User: The target is a DUF2480 family protein from Chlorobiales: MDNKALMEFDIQDFLWNGILKESVFREKLEAHNWSQYDGRKVIVKGCGSTPIPTWAYMIVTGYLVQHADKVMYGEACAAVPIFRRAKDTIAADPAENTL
The starting nanobody, numbered sequentially along its chain, is: QVQLVESGGGLVQAGDSLRLSCAASGRISDLNAVAWFRQAPGKEREFVAAINLETNTKYYADSVRGRFTISKDNAKNTVNLRMNSLKSEDTAIYYCAATLKRGYRPPDEEENIDYWGQGTQVTVSS

Folding the sequences together gives this model.
């Protein structure tokens, strides 16, 4: 059983001068190395000083589901599952065993 | 060649916070990621947290997520591990570790680690 660490994708890291500028955000996402998420569990978070609109989460999720095995939203201790790739489940992922 | 030096370990009480630092020197531009591992007495060394130095992507073991925070300080060439809500089971020697830029080398796998520090003891009493 592969007990890989949870990866965080923090939308706050993709701001321009503390604000979410759509053109810069999209440019940064296009340049991002998405293959690092291949076969991984990823939590998408965006809580911080800048409010993150729903569309930003949707765009990020669209990229992640092409690579990650599991995508979640929120904070690590209270994550909400969004996506799980269909395969035999490794029961050793205790945070999201109930999908 | 890269040298890693940990600092900030010590004895604390359960519920306390502690901040570990890992100072990197040498050819640090060759590094891909910095990680923290820990080894409790009689146990195998286990992954704790890591940060990719280029993308700022962070990795956490399930046992520490929500309590520990990894960050980097580019000005000081340090990677810090803030440990909150410490428990007795967090007692261990904490090692700083680093991976080189050599293809896909996930930092949460011990076999991918190219450099290790000497470790710093963290002891959490009840």
């Amino acid at each position: 059983m592969d007990n890989k660490a949870l990866m965080e994708f923090d939308i706050q890291d993709f701001l321009w001068n503390g604000i979410l500028k759509e053109s810069v955000f999209r440019e940064k996402l296009e340049a991002h190395n998405w293959s690092q998420y291949d076969g991984r569990k990823v939590i998408v978070k965006g809580c911080g000083s800048t409010p993150i609109p729903t569309w930003a989460y949707m765009i990020v999720t669209g990229y992640l589901v092409q690579h990650a095995d599991k995508v979640m939203y929120g904070e690590a201790c209270a994550a909400v599952p969004i996506f799980r790739r269909a395969k035999d489940t490794i029961a050793a992922d205790p945070a999201e065993n109930t999908l | 060649q890269v040298q890693l030096v940990e600092s900030g370990g010590g004895l604390v009480q359960a519920g306390d916070s502690l901040r570990l630092s890992c100072a990197a020197s040498g050819r640090i531009s060759d590094l891909n990621a910095v990680a923290w591992f820990r080894q409790a007495p009689g146990k195998e060394r286990e992954f704790v947290a890591a940060i990719n130095l280029e993308t700022n992507t962070k990795y956490y073991a399930d046992s520490v997520r929500g309590r520990f925070t990894i960050s980097k300080d580019n000005a000081k060439n340090t990677v810090n591990l803030r440990m909150n809500s410490l428990k007795s089971e967090d007692t261990a020697i904490y090692y700083c570790a680093a991976t080189l830029k050599r293809g896909y080398r996930p930092p949460d796998e011990e076999e991918n680690i190219d450099y290790w520090g000497q470790g710093t003891q963290v002891t959490v009493s009840s």
How does it sit?

Model: Every structure and binding outcome here is a computed prediction, with no assay behind it. The binder's CDR2 and adjoining framework lie along a target strand, where its Lys58 and Tyr60 form backbone hydrogen bonds with target Glu8 and Leu6. Binder residues 55 to 57 reach target His32, Asp13 and Gln36, while CDR3 meets target Ala5, Gln36 and Arg40. Each mutant is compared with the parent, the best design so far.

User: In CDR3, Asp108 rests against target Ala5, hydrogen-bonds to its backbone and forms a salt bridge with target Arg40. Is D108W stronger, weaker or unchanged?

Model: Weaker, by prediction, with no reliable placement on the target. Tryptophan is bulky and uncharged, so it probably cannot replace those polar links.

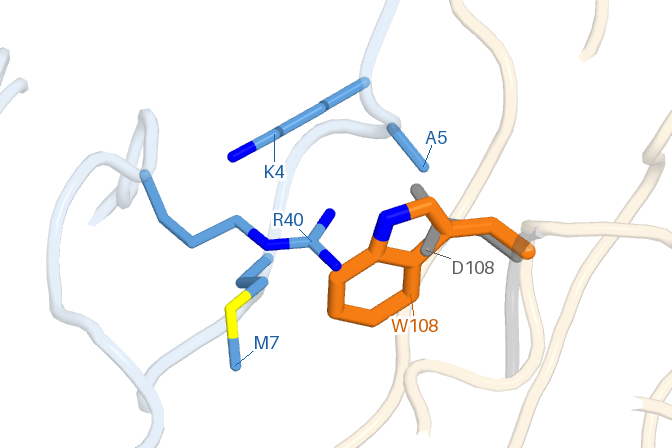
D108W on the parent's pose near target Ala5 and Arg40, with the old side chain gray, the new one orange and target residues blue. Dashes in these pictures mark polar contacts in a single prediction; the text follows the consensus of the predictions, so the two can differ.

User: P106H/D108Y replaces that aspartate and CDR3's Pro106, which only grazes target Arg40. Will it bind worse?

Model: Yes, it is predicted to, and its position is uncertain. Losing the salt bridge may be responsible, but removing proline could also loosen the loop.

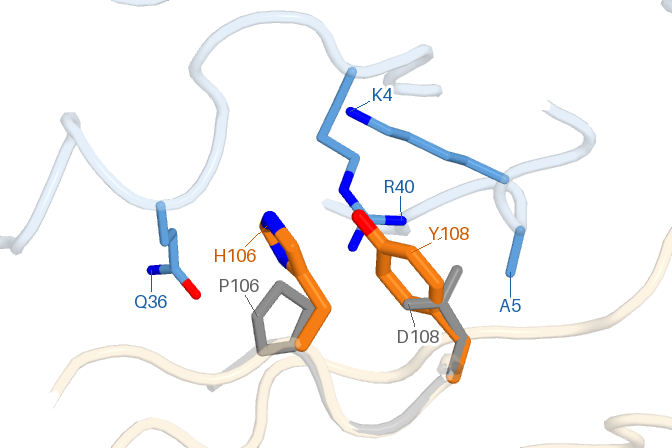
P106H/D108Y on the parent's pose near target Ala5, Gln36 and Arg40.

User: Thr55 in CDR2 leans on target His32. Is T55L favorable?

Model: No, it is computed to be unfavorable, and no dependable pose emerges. The spot beside this target loop may be too tight for leucine, or may prefer threonine's hydroxyl.

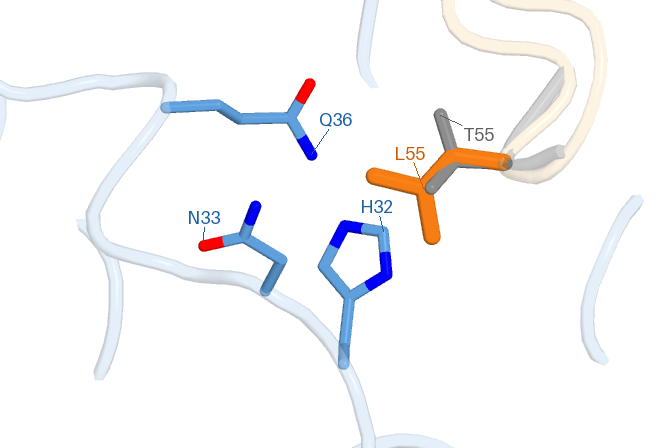
T55L on the parent's pose near target His32 and Asn33.

User: Tyr104 in CDR3 touches target Gln36 and hydrogen-bonds to its backbone. What's the verdict on Y104W?

Model: Favorable, with stronger predicted binding, so this becomes the parent. Trp104 gives up the hydrogen bond but still lies against Gln36. Its broader ring may cover that helical surface better.

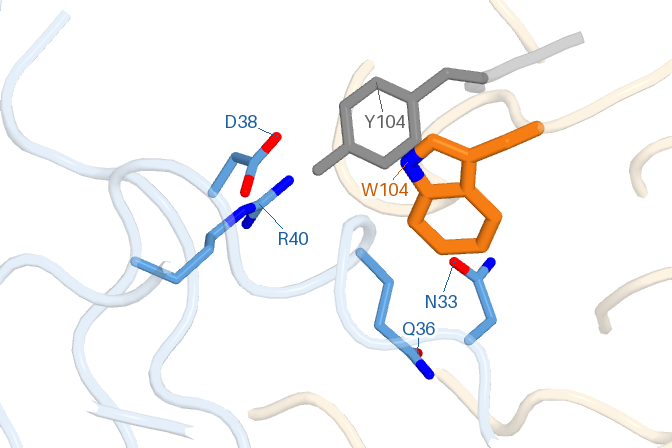
Y104W near target Asn33, Gln36 and Arg40.

User: In this parent, CDR2's Thr57 only brushes target Met7, Glu8, His32, Gln36 and Tyr37. Does T57I make a better or worse binder?

Model: A far better one in the predictions, and the change is kept. Ile57 packs against target Phe9, Phe14 and His32. It retains threonine's branched shape while trading the hydroxyl for hydrocarbon, which likely suits this aromatic pocket.

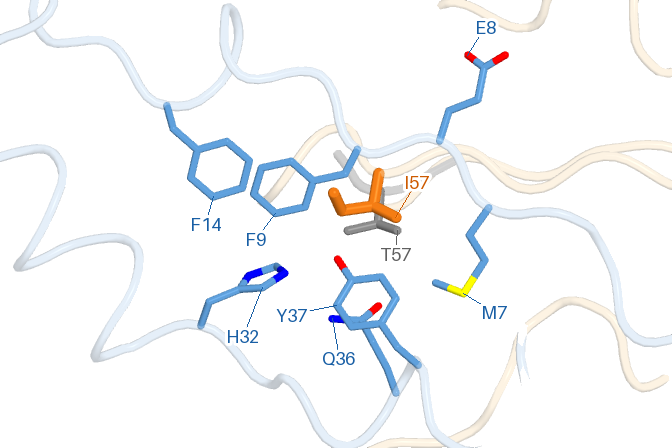
T57I among target Phe9, Phe14 and His32.

User: Trp104 lies against target Gln36. Would W104R outcompete the parent?

Model: Plausibly not, as they are predicted to be evenly matched, and Trp104 stays. Arg104 finds no lasting contact, and binder Tyr59 loses a hydrogen bond to Gln36. With Ile57 present, neither interaction seems essential.

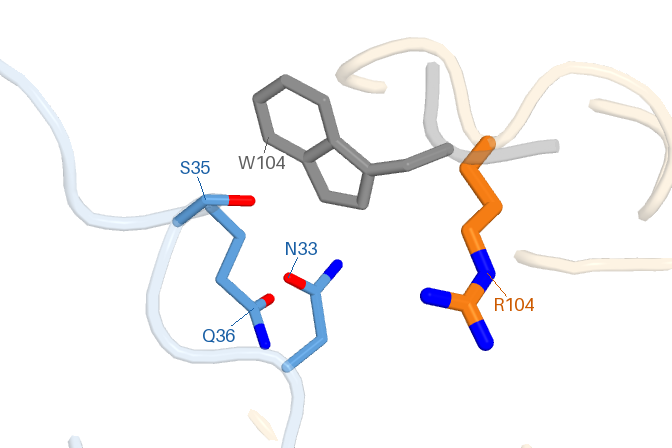
W104R near target Asn33, Ser35 and Gln36.

User: Besides that bond, Tyr59 in CDR2 covers target Ala5 and Met7. Where does Y59I fall: stronger, weaker or unchanged?

Model: Predicted binding is weaker. Ile59 still touches both residues but cannot bond to Gln36, and binder Asp108 loses its hold on Ala5. The flat ring may help seat neighboring contacts.

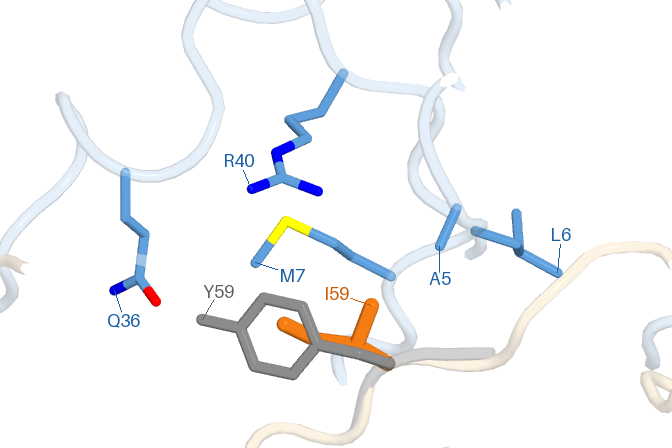
Y59I near target Ala5, Met7 and Gln36.

User: T55I/Y59I replaces that same tyrosine and the threonine touching target His32. Is it going to bind worse?

Model: Yes, far worse by prediction, with no trustworthy pose. Y59I alone costs less, so isoleucine at 55 probably adds harm, as leucine does there.

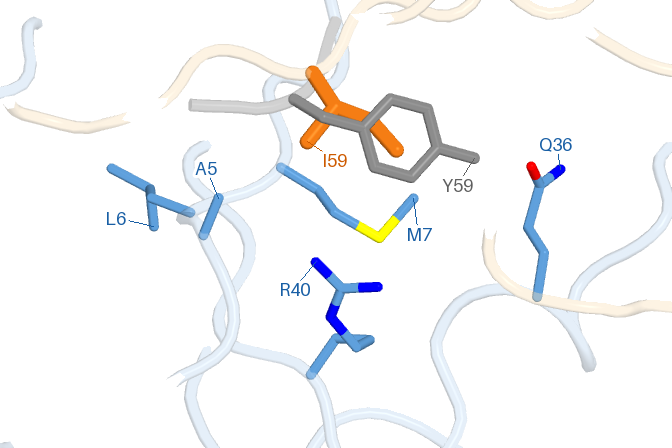
The Y59I change of this pair, near target Ala5, Met7 and Gln36.

User: Lys58 in CDR2 pairs its backbone with that of target Glu8. Is K58H a favorable change?

Model: No, the prediction is strongly unfavorable. The backbone bond survives, but binder Thr55 and Ile57 both leave target His32, and Ile57 also leaves target Phe14. Histidine may shift CDR2, though the contacts don't show why.

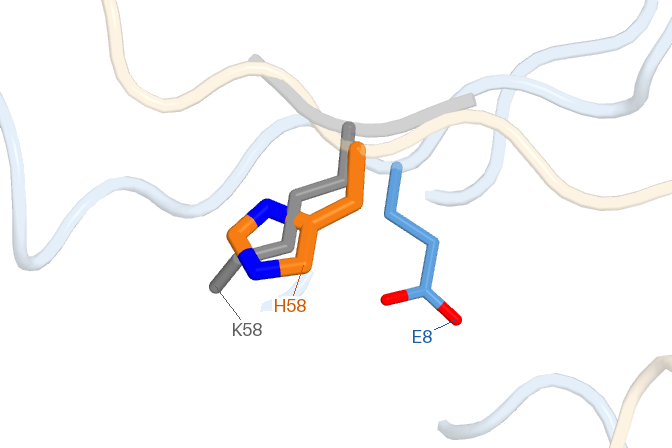
K58H beside target Glu8.

User: Ile57 sits among target Phe9, Phe14 and His32, and Asp108 holds target Ala5 and Arg40. What's the verdict on I57L/D108E?

Model: Unfavorable, with much weaker predicted binding. Glu108 keeps the aspartate's contacts, and binder Trp104 gains a hydrogen bond to target Gln36. However, Leu57 touches target Met7 and Phe9 while missing Phe14 and His32, and binder Thr55 also loses His32. Leucine's different branching is the likelier culprit, though the pair cannot prove it.

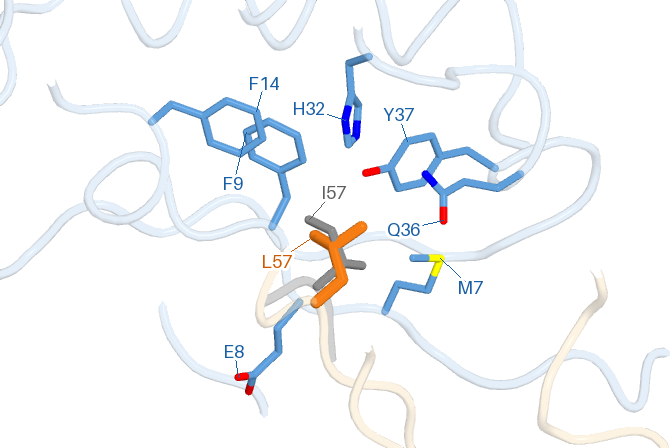
The I57L change of this pair, near target Met7, Phe9, Phe14 and His32.

User: Does D108Y alone, replacing the aspartate that links to target Ala5 and Arg40, give a better or worse binder?

Model: A much worse one is expected, without a settled pose. Like tryptophan, tyrosine puts a large neutral ring where a negative charge seems needed.

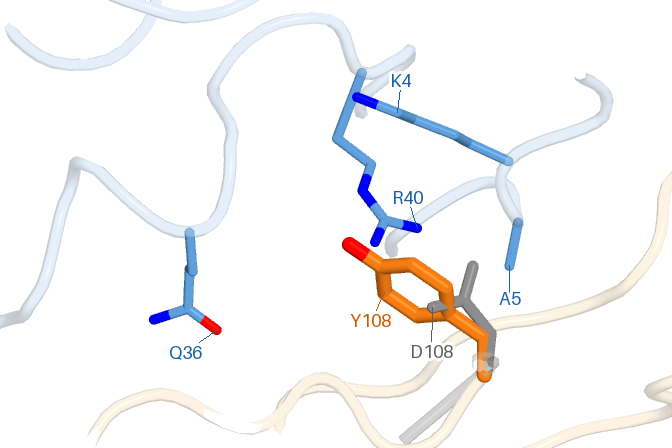
D108Y on the parent's pose near target Ala5 and Arg40.

User: Asn56 in CDR2 touches target Asp13 and hydrogen-bonds to it. Would N56D outcompete the parent?

Model: No, it is predicted to lose badly and has no reliable placement. Aspartate is nearly the same size, but swaps a hydrogen-bond donor for a negative charge that probably repels Asp13.

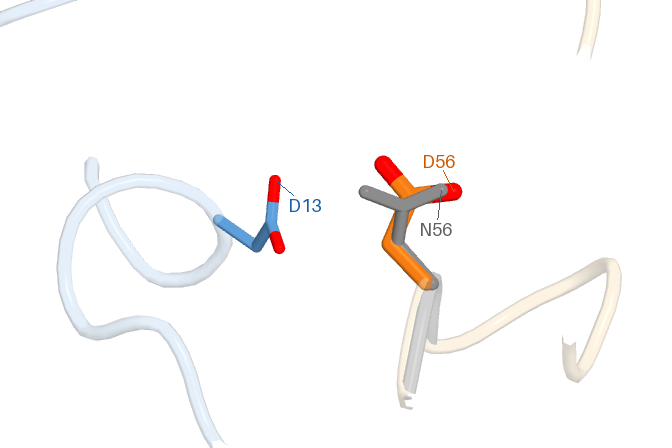
N56D on the parent's pose beside target Asp13.

User: Tyr59 contacts target Ala5, Met7 and Gln36, while Asp108 engages target Ala5 and Arg40. Is Y59F/D108E stronger, weaker or unchanged?

Model: Stronger, by prediction, and both changes enter the parent. Phe59 still covers Ala5 and Met7, without the Gln36 bond. Glu108 keeps the backbone bond and salt bridge, though it no longer packs against Ala5. Binder Arg65 leaves target Ala76 and approaches the like-charged target Lys41. Keeping the ring and the acid plausibly preserves the fit, but the contacts don't explain the gain, and neither change can be credited alone.

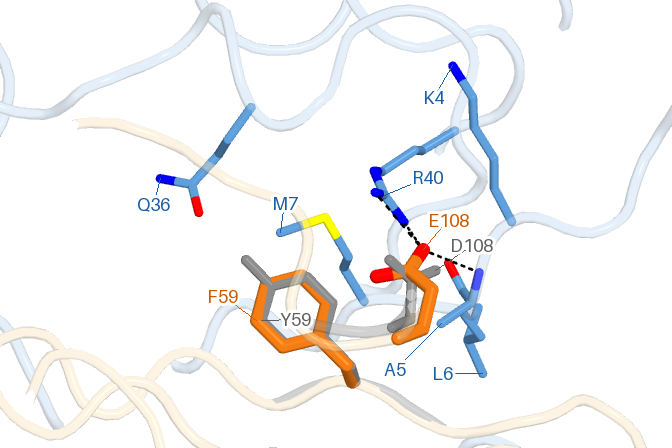
Y59F/D108E near target Ala5, Met7, Gln36 and Arg40.

User: Phe59 now rests on target Ala5 and Met7. Will F59N bind worse?

Model: Yes, much worse in the predictions, and its pose is uncertain. Small, polar asparagine is probably poor cover for these nonpolar side chains.

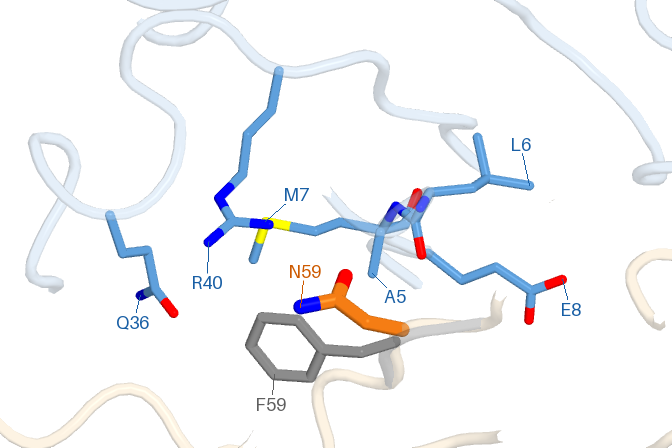
F59N on the parent's pose near target Ala5 and Met7.

User: Is F59I, replacing the same ring over target Ala5 and Met7, favorable?

Model: No, it is computed to be highly unfavorable. Ile59 keeps only Met7. Binder Phe47 and Glu108 also lose Ala5, although binder Asp62 gains contact and a backbone bond with target Lys4. Isoleucine disrupts Ala5 contacts in both parents, suggesting that ring shape matters beyond hydrophobicity.

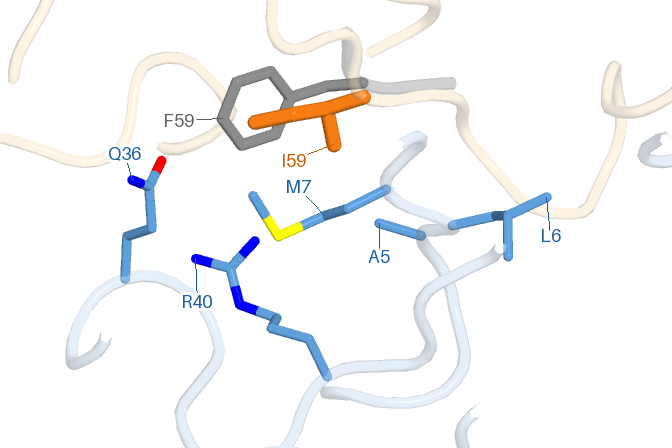
F59I near target Ala5 and Met7.

User: Thr55 still touches target His32. What's the verdict on T55R?

Model: Unfavorable, with far weaker predicted binding and no dependable pose. Both charged and nonpolar replacements fare poorly here, and all are larger than threonine, so space may be the limit.

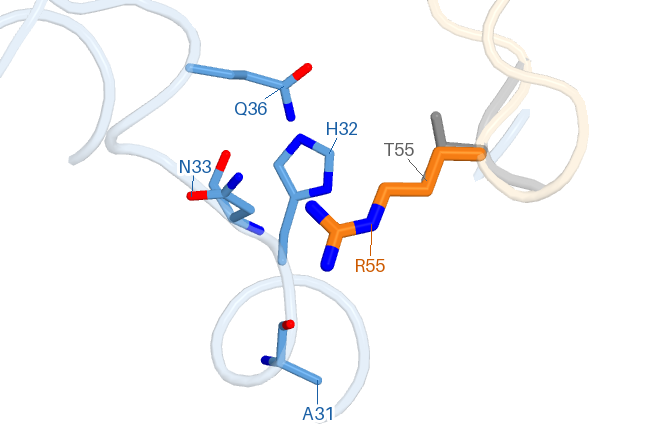
T55R on the parent's pose near target Ala31, His32 and Asn33.

User: Asn56 hydrogen-bonds to target Asp13. Does N56K make a better or worse binder?

Model: Neither, as predicted binding stays comparable, and Asn56 is retained. Lys56 touches Asp13 without the hydrogen bond, while binder Lys58 gains a salt bridge to it. The two effects may offset each other.

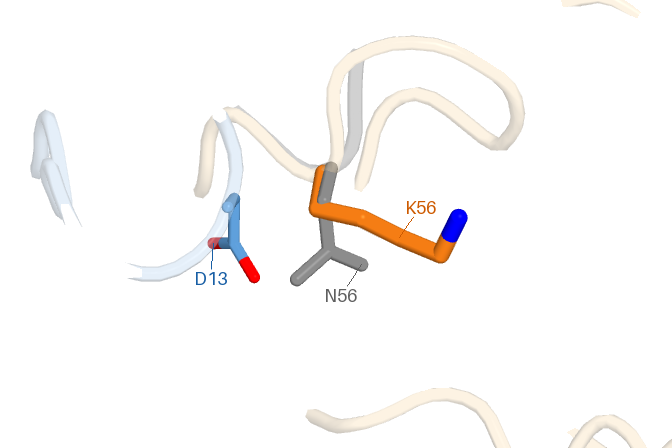
N56K beside target Asp13.

User: Which design is best overall?

Model: The T57I/Y59F/Y104W/D108E mutant, which has a confidently modelled interface and is predicted to bind far better than the start. Its sequence is: QVQLVESGGGLVQAGDSLRLSCAASGRISDLNAVAWFRQAPGKEREFVAAINLETNIKFYADSVRGRFTISKDNAKNTVNLRMNSLKSEDTAIYYCAATLKRGWRPPEEEENIDYWGQGTQVTVSS

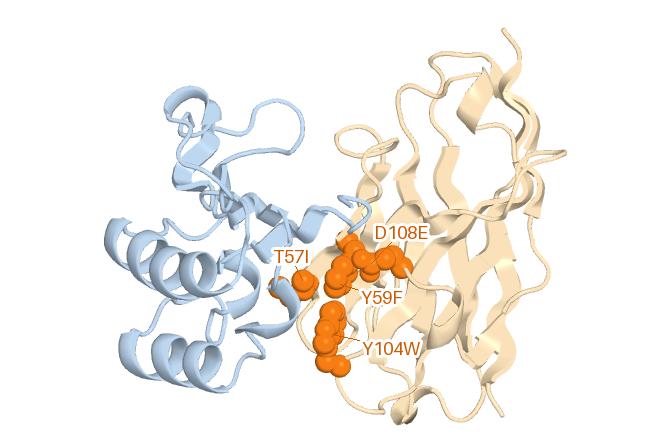
The final complex, with the target pale blue, the binder pale orange and the side chains that differ from the start as orange spheres.

User: What does this target want from a binder?

Model: The predictions favor backbone pairing of binder residues 58 and 60 with the target strand at Glu8 and Leu6, flanked by well-fitted nonpolar side chains. Isoleucine at 57, against target Phe9, Phe14 and His32, gives the largest single gain. Position 59 does best with an aromatic ring over target Ala5 and Met7.

Around that core, they favor aspartate or glutamate at 108 for target Arg40 and the Ala5 backbone, threonine at 55 beside target His32, and asparagine or lysine at 56 facing target Asp13. Position 104 is more forgiving: tryptophan improves on tyrosine, yet arginine does about as well as tryptophan.

They disfavor large rings at 108, bigger side chains at 55, a negative charge at 56, histidine at 58, isoleucine or asparagine at 59, and probably leucine at 57.